A nanobody on a SiaC family phosphoprotein domain, swap by swap

The binder covers a mostly stranded surface of the target. One stretch of that surface is greasy and aromatic, ending in a proline. Beside it lie acidic and basic side chains close together, and a few helix residues sit at the edge. A partner here has to fill the greasy stretch and also answer the charges. The target is a SiaC family regulatory phosphoprotein domain-containing protein from Salinivirgaceae, and the sequence used may be a single domain of it. The binder is a nanobody, numbered straight along its chain rather than by an antibody scheme. Structures and binding effects alike are computed here; none has been measured.

Target sequence: MIFNEGDHHKPSIKFDKETGTLSVTGSSYPENAEKVYYPVLDWLSEFDFGQTPKMILHISLKYYNTATSKKLFEIIKKYNQAWKNGQKTEIRWEYMSDDEDMFESGRYYSELVEVPFHFIEIPD

Starting nanobody: QVQLVESGGGLVQAGGSLRLSCAASGFTIDDYVAYWYRQAPGKEREWVAAILPYGDITRYADSVKGRFTISRDNAKNTVYLQMNSLKPEDTAVYYCNVQKLGKYPGSDKYWGQGTQVTVSA

Here is the predicted structure of the unmutated complex.
């Protein structure tokens, strides 16, 4: 399932049913974050987090703006609520090893939630 | 007691292929991100590829995209690097590295001792 293909200003947003992974990849500073993120947020509102052994949110962004930050937190909160309801969910935060700002951004979210929040360092 | 062992290196002509293996013992790799690195003589070690625990996501350095494939078999506790269309500039010692998933990067890191790959012109 593809919610957005991505471009210079908008992330790729895709769900892989085989692995149960929702991926947000690239860079995100759209003029209208609501239009970019509403389809996936609407889909998540009816989503059955119990359909596979684990439902994974994978964030791999080089850059994102404040409007995106709010939308990411909305998505993260849905995964956190599912975890608190006894569903098996996990968040993966991917960052480049030399990007301290992106690492700290993920740390900020990780301290606000109970869902397992794992950091994945990509050397480059 | 805890060990990663690379194998499958050797001498090959340009355009050839090799498959490297990295076998873990003393622990299971199921919850680990696996990486391949390489180091050529007189150069800094560079990252080559990464694969996440379920094999669902892979990442590659630009210099190897389309030629190298990382994979894993958790039942065999082993990570692989298939190297195709090899070039002389791929000559290096190749290292396997694994890092456990967790809230804090840098915990439970293990390195292999390396395997030599030599690509002749």
């Amino acid at each position: 399932m593809i919610f957005n293909e991505g471009d210079h200003h908008k992330p790729s947003i895709k769900f892989d049913k085989e692995t149960g992974t929702l991926s947000v990849t690239g860079s995100s500073y759209p003029e209208n974050a609501e239009k970019v993120y509403y389809p996936v947020l609407d889909w998540l509102s009816e989503f059955d987090f119990g359909q596979t052994p684990k439902m994974i949110l994978h964030i791999s962004l080089k850059y994102y703006n404040t409007a995106t930050s709010k939308k990411l937190f909305e998505i993260i909160k849905k995964y956190n609520q599912a975890w608190k309801n006894g569903q098996k969910t996990e968040i993966r935060w991917e960052y480049m090893s030399d990007d301290e700002d992106m690492f700290e951004s993920g740390r900020y979210y990780s301290e606000l939630v109970e869902v397992p929040f794992h950091f994945i360092e990509i050397p480059d | 007691q805890v060990q990663l062992v690379e194998s499958g290196g050797g001498l090959v002509q340009a355009g050839g292929s090799l498959r490297l293996s990295c076998a873990a013992s003393g622990f299971t790799i199921d919850d680990y991100v696996a990486y391949w690195y390489r180091q050529a003589p007189g150069k800094e070690r560079e990252w080559v590829a990464a694969i996440l625990p379920y094999g669902d996501i892979t990442r590659y350095a630009d210099s190897v995209k389309g030629r190298f494939t990382i994979s894993r078999d958790n039942a065999k506790n082993t990570v692989y690097l298939q190297m195709n269309s090899l070039k002389p500039e791929d000559t290096a010692v190749y290292y396997c590295n694994v890092q456990k998933l967790g809230k804090y990067p840098g915990s439970d890191k293990y390195w292999g001792q390396g395997t030599q790959v030599t690509v002749s012109a």

In the starting model, the binder's framework residues Tyr37 and Trp47 and its CDR1 residue Tyr35 gather around the target's Pro123. CDR2 reaches the target's His58, Arg92, Glu94 and Ile120. CDR3 lies along the target's Phe103, His118, Phe119 and Ile120. This nanobody is the first reference, and each mutant is one swap on the current reference.

P105G, in CDR3, makes predicted binding no different. Pro105 rests against the target's Phe103. Gly105 gives that up for a slight touch on Phe119, and the neighboring Tyr104 loses its contact with the target's Arg107. The proline's small greasy surface probably contributes little here. The reference stays as it is.

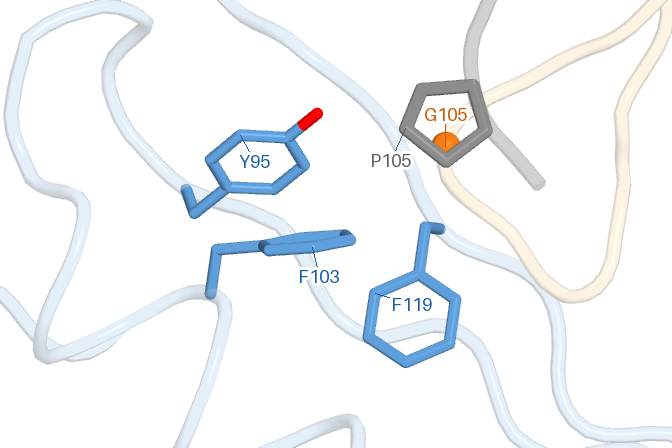
P105G in close-up, with the old side chain gray, the new one orange, and the target's Tyr95, Phe103 and Phe119 blue. Here and below, any dashes link polar atoms that lie close in one sampled model; the description keeps to bonds found in a majority of the models.

Binding after I57E, in CDR2, is far weaker by prediction. Ile57 sits against the target's His58 as a plain greasy contact. With Glu57 the model finds no placement it can trust, so the new contacts can't be read. A likely reason is that a charged side chain replaces a greasy one where the target offers it no clear partner. The swap is dropped.

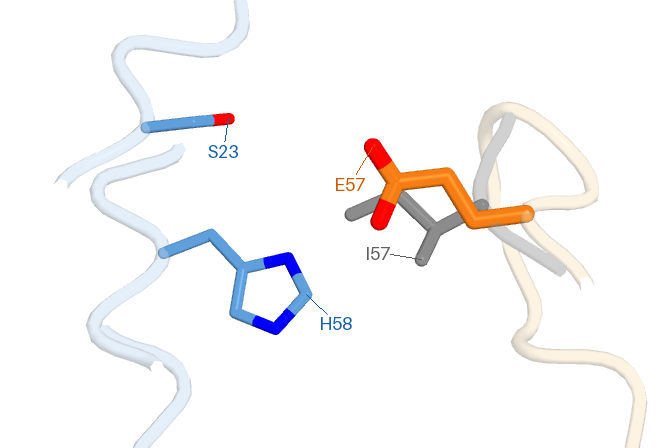
I57E in close-up, with the target's Ser23 and His58.

Y35R, in CDR1, passes to the model and comes back with predicted affinity far down. Tyr35 does two jobs in the reference: its side chain hydrogen-bonds to the backbone of the target's Glu121, and its ring lies on Pro123. Arg35 leaves the complex without a reliable placement. Arginine can still hydrogen-bond, but it has no aromatic ring to set on the proline, which may be the cost. The reference keeps Tyr35.

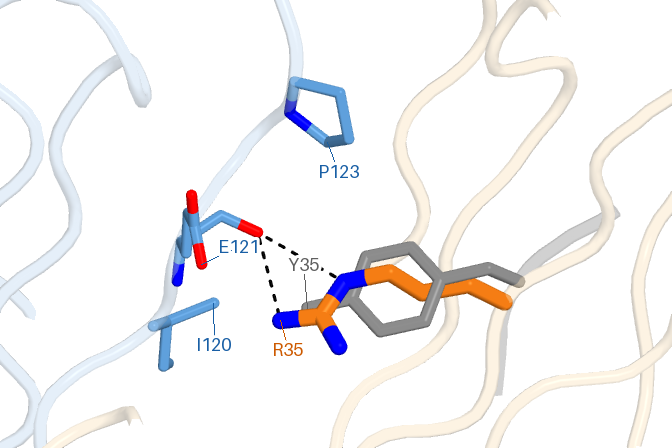
Y35R in close-up, with the target's Ile120, Glu121 and Pro123.

The predicted verdict on R59S, in CDR2, is much worse binding. Arg59 forms a salt bridge with the target's Glu94 and also lies against Ile122. Ser59 is short and uncharged, so it cannot replace that salt bridge, and the model no longer settles on a dependable complex. Losing the charge pair is the likeliest cause. Arg59 stays.

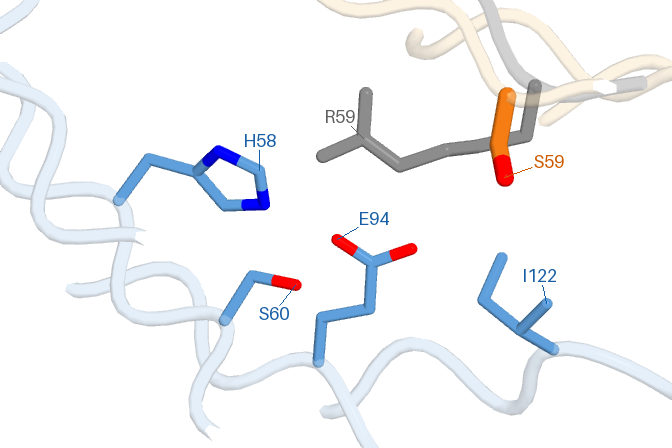
R59S in close-up, with the target's His58, Ser60, Glu94 and Ile122.

Y54D, in CDR2, makes predicted binding weaker, though not drastically so. Tyr54 hydrogen-bonds to the target's Lys54 and touches Ile56 and Arg92. An aspartate might look suited to those two basic residues, yet the modelled complex becomes uncertain. The target's Glu90 is also close by, and its like charge may offset any gain. The swap is not kept.

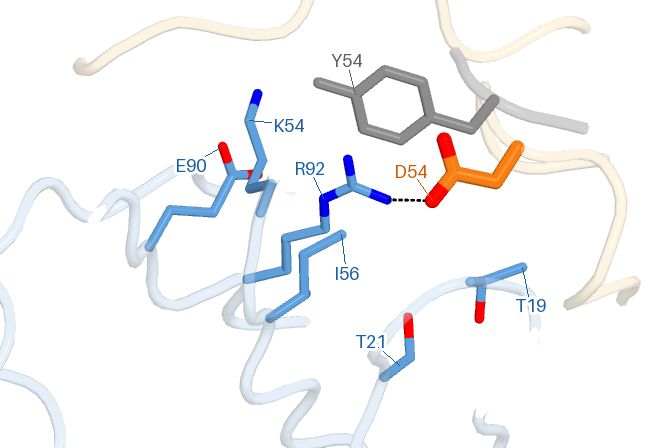
Y54D in close-up, with the target's Thr19, Thr21, Lys54, Ile56, Glu90 and Arg92.

Binding after P53E, next door in CDR2, is about the same by prediction. Pro53 has only a faint contact with the target's Arg92. Glu53 builds a salt bridge to that arginine but also brings its negative charge near Glu90. Attraction and repulsion plausibly cancel. Pro105 gains a contact with Phe119 as well, without any visible benefit. The reference is unchanged.

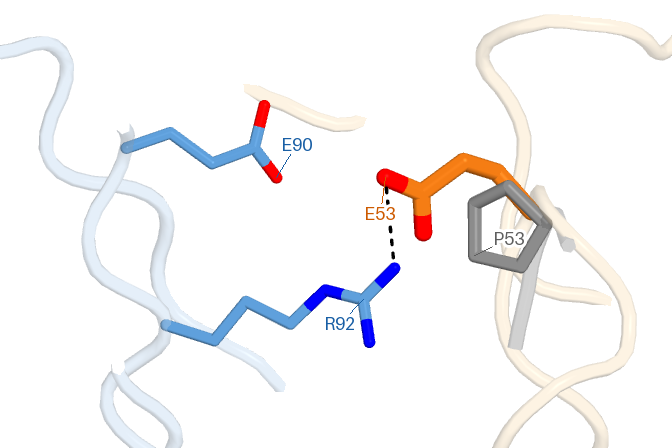
P53E in close-up, with the target's Glu90 and Arg92.

L101M, in CDR3, goes through with predicted affinity flat. Leu101 lies against the target's His118 and Ile120, and Met101 covers the same two residues. Both side chains are greasy and similar in size, which probably explains the tie. With nothing gained, the reference keeps its leucine.

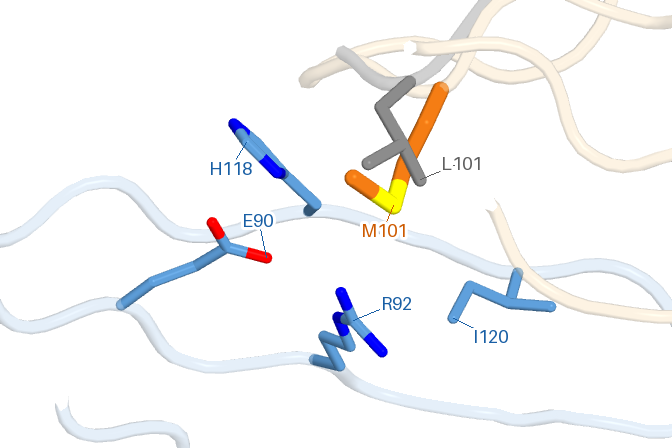
L101M in close-up, with the target's Glu90, Arg92, His118 and Ile120.

The predicted verdict on G102S, also in CDR3, is improved binding. Position 102 pairs backbone to backbone with the target's Phe119, and Ser102 keeps that pairing. Around it, the backbone of Lys103 now hydrogen-bonds to Arg107, and Pro105 reaches Phe119. The fuller contact of the loop may help, although the serine side chain itself makes no listed contact. G102S is carried forward into the reference.

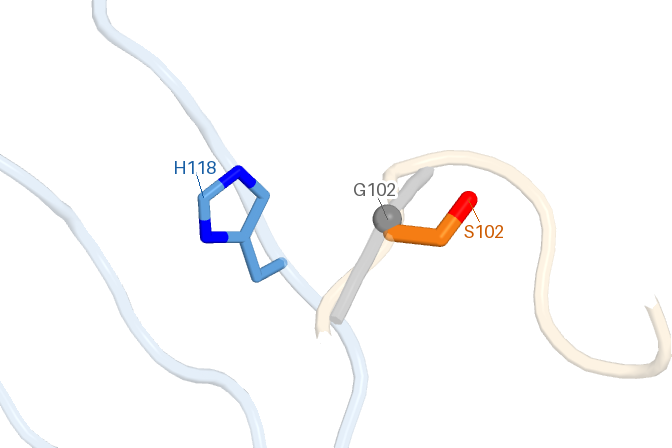
G102S in close-up, with the target's His118.

K103Y, one residue along in CDR3, makes predicted binding far weaker. Lys103 had just gained its backbone hydrogen bond to the target's Arg107. Tyr103 trades it for a hydrogen bond and close contact with Ser110. Several CDR2 contacts appear, including a salt bridge from Asp56 to Arg92, while Val33 leaves Ile120 and Tyr104 leaves Arg107. Losing a positive charge near the target's Glu111 may matter, but the contact list alone would not foretell so large a drop. The lysine remains.

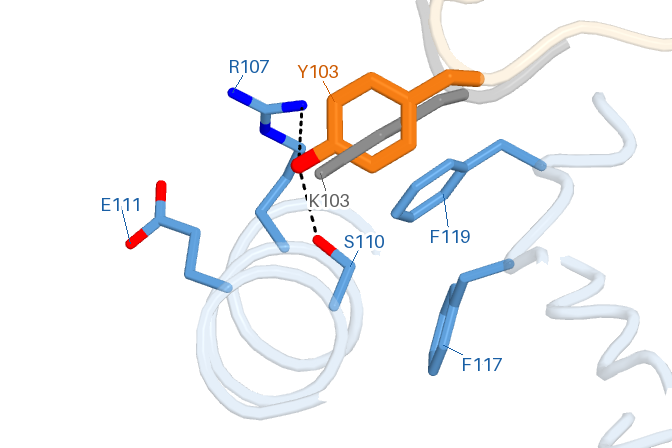
K103Y in close-up, with the target's Arg107, Ser110, Glu111, Phe117 and Phe119.

Binding after A50V, at the start of CDR2, is predicted to be about the same. Ala50 only grazes the target's Ile122, and Val50 does no more. Elsewhere, Asp56 pairs with Arg92 and Lys103 meets Ser110, but Val33 and Leu101 lose Ile120 and Arg59 loses its contact with Ile122. These gains and losses may balance. The swap is not adopted.

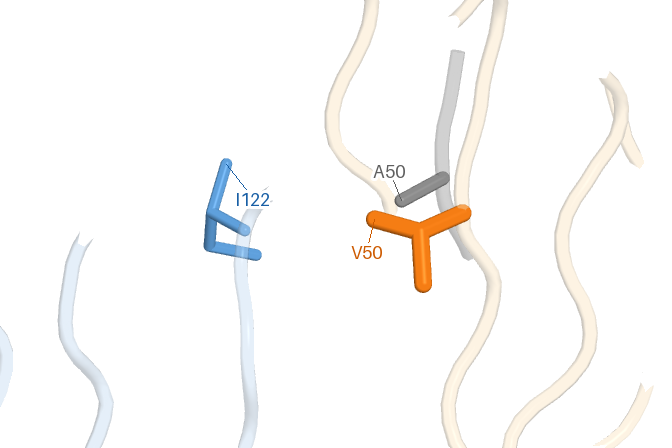
A50V in close-up, with the target's Ile122.

L101A, back in CDR3, comes through with predicted affinity down. Leu101 covers His118 and Ile120. Ala101 keeps only a backbone hydrogen bond to His118, and Tyr104 loses Arg107. The small methyl group probably leaves too much of the greasy patch uncovered. Leu101 stays in the reference.

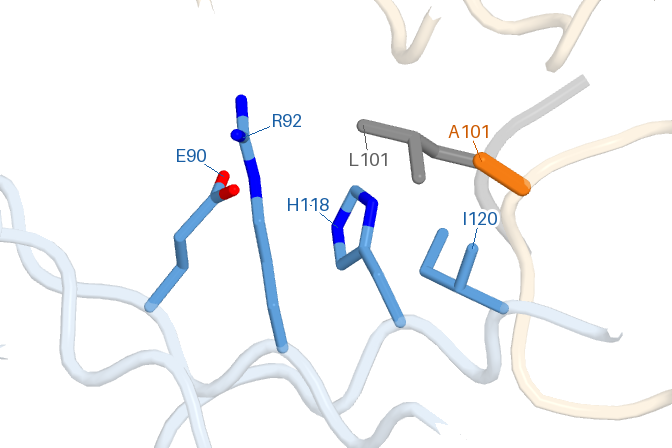
L101A in close-up, with the target's Glu90, Arg92, His118 and Ile120.

The predicted verdict on L101Q is far worse binding. Gln101 still lies against His118 and Ile120 and even adds a hydrogen bond to His118. Nearby, however, Ser102 loses its backbone pairing with Phe119, Lys103 loses its bond to Arg107, and Pro105 leaves Phe103. A polar side chain seems ill suited to this greasy spot, even when it covers the same residues. The reference is unchanged.

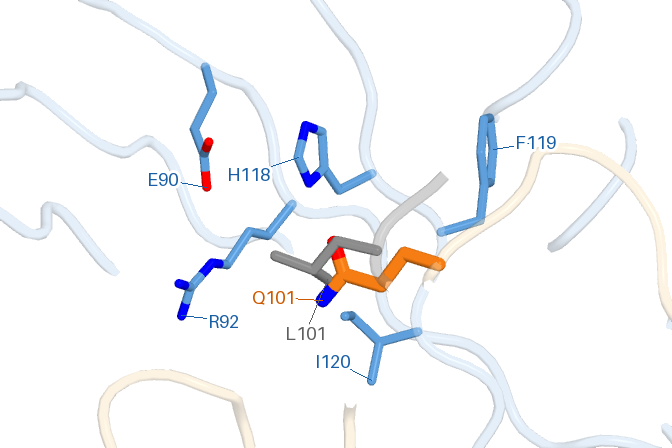
L101Q in close-up, with the target's Glu90, Arg92, His118, Phe119 and Ile120.

D56G, in CDR2, makes predicted binding stronger. In the current reference Asp56 has no steady contact with the target, and Gly56 has none either. The contacts therefore do not explain the gain; shedding a charge that has no steady partner is one possibility. D56G joins G102S in the reference.

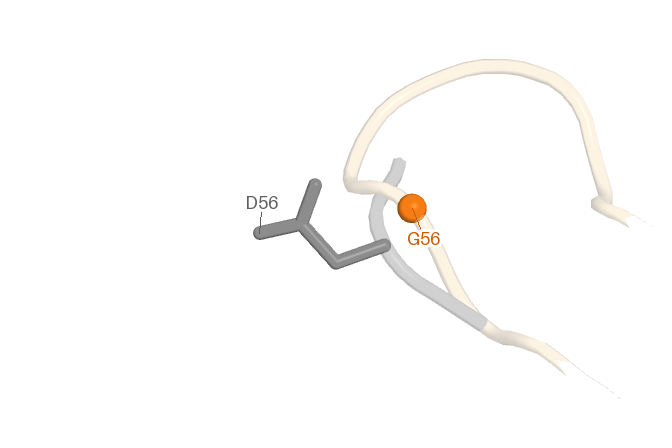
D56G in close-up, where no target residue lies close enough to be drawn.

Binding after Y54G, in the same loop, is stronger by prediction. By this stage Tyr54 only brushes the target's Arg92, having lost the fuller contacts of the starting model. Gly54 makes no steady contact at all. Removing a bulky ring that was doing little may relieve the loop, though the contacts cannot confirm it. Y54G is carried forward.

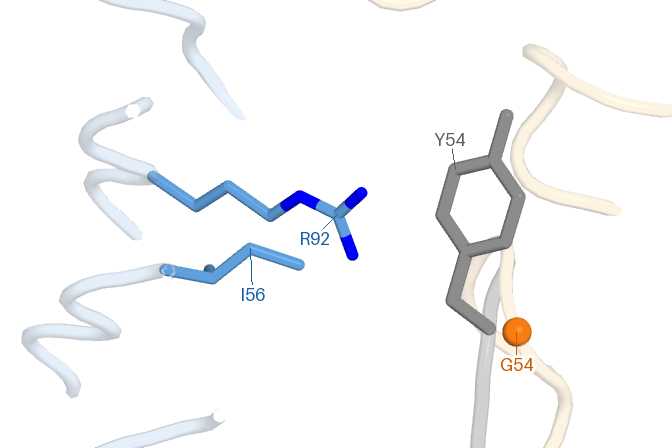
Y54G in close-up, with the target's Ile56 and Arg92.

L52I, also in CDR2, goes through with predicted affinity up. Leu52 rests on the target's Ile120; Ile52 keeps that contact and adds His58. The two side chains are equally greasy and equal in size, so the different branching probably lets isoleucine cover a little more. L52I enters the reference alongside G102S, D56G and Y54G.

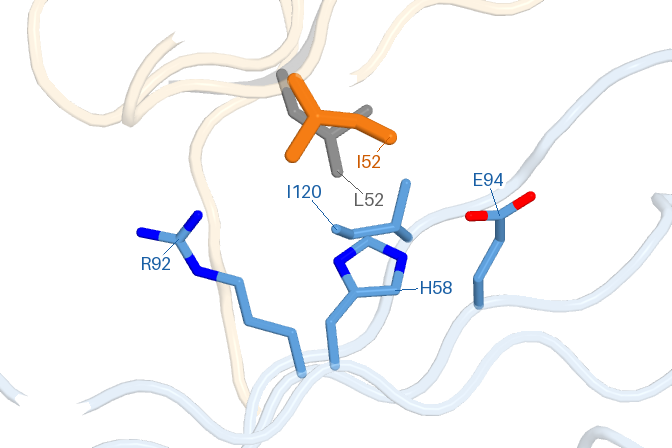
L52I in close-up, with the target's His58, Arg92, Glu94 and Ile120.

The predicted verdict on L101H is far worse binding. Leu101 covers His118 and Ile120, whereas His101 turns up against Phe119, and Pro105 loses its own contact there. A more polar ring is probably a poor stand-in for a compact greasy side chain. The leucine is kept.

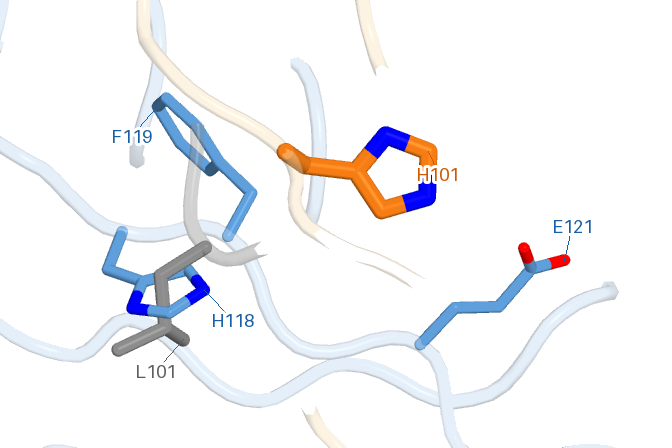
L101H in close-up, with the old binder laid onto the new pose and the target's His118, Phe119 and Glu121 drawn.

K103R, in CDR3, makes predicted binding no different. Lys103 skims several target residues from Ser110 to Phe119. Arg103 reaches out to hydrogen-bond with the backbone of Ser110 and Val115. Both side chains carry a positive charge, which may be why the new bonds bring no net gain. The reference keeps lysine.

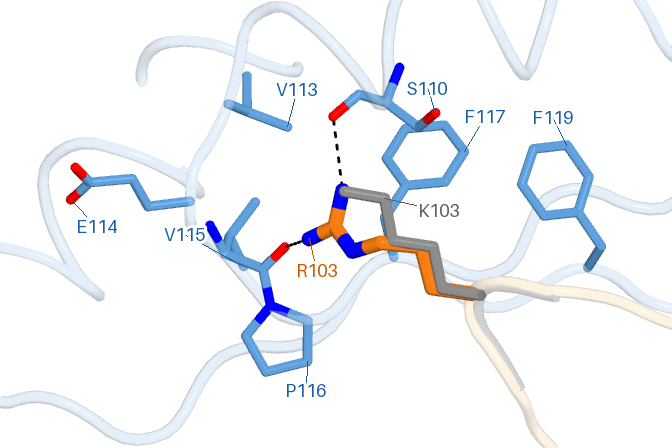
K103R in close-up, with the target's Ser110, Val113, Glu114, Val115, Pro116, Phe117 and Phe119.

The best design overall is therefore the starting nanobody with G102S, D56G, Y54G and L52I, and it is predicted to bind far better than the start. Its interface is modelled with confidence.

Final nanobody: QVQLVESGGGLVQAGGSLRLSCAASGFTIDDYVAYWYRQAPGKEREWVAAIIPGGGITRYADSVKGRFTISRDNAKNTVYLQMNSLKPEDTAVYYCNVQKLSKYPGSDKYWGQGTQVTVSA

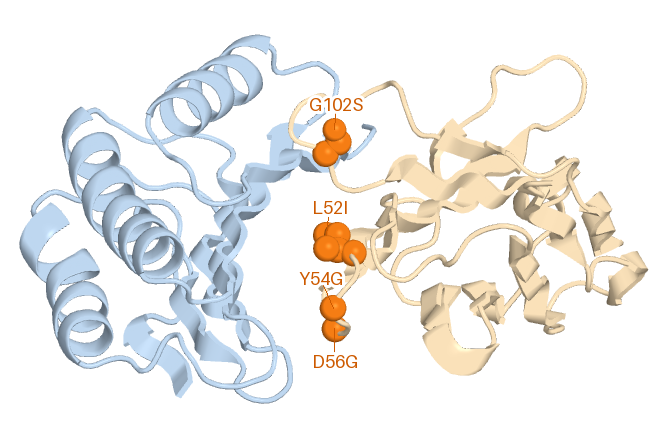
The whole final complex, with the target pale blue, the binder pale orange, and the side chains that differ from the start shown as orange spheres.

What the predictions favor is a greasy core with one well-placed charge. Position 101 wants a medium-sized greasy side chain over His118 and Ile120: leucine and methionine tie, alanine is too small, and glutamine and histidine do badly. Position 52 prefers isoleucine to leucine, and position 57 should stay greasy beside His58, not acidic. Tyr35 is best kept for Glu121 and Pro123, and Arg59 for Glu94, since the one replacement tried at each is predicted to be far worse.

Position 102 favors serine over glycine while keeping its backbone pairing with Phe119. Position 103 accepts lysine or arginine but not tyrosine. In CDR2, glycine is favored at 54 and 56 for reasons the contacts leave open; aspartate at 54 does worse than tyrosine, though it was tried only in the starting background. Positions 50, 53 and 105 tolerate the single changes tried. Above all, avoid putting polar or acidic groups into the greasy contacts, and do not count on a new hydrogen bond or salt bridge to improve binding by itself: several mutants gain one and are predicted to be no better, or much worse.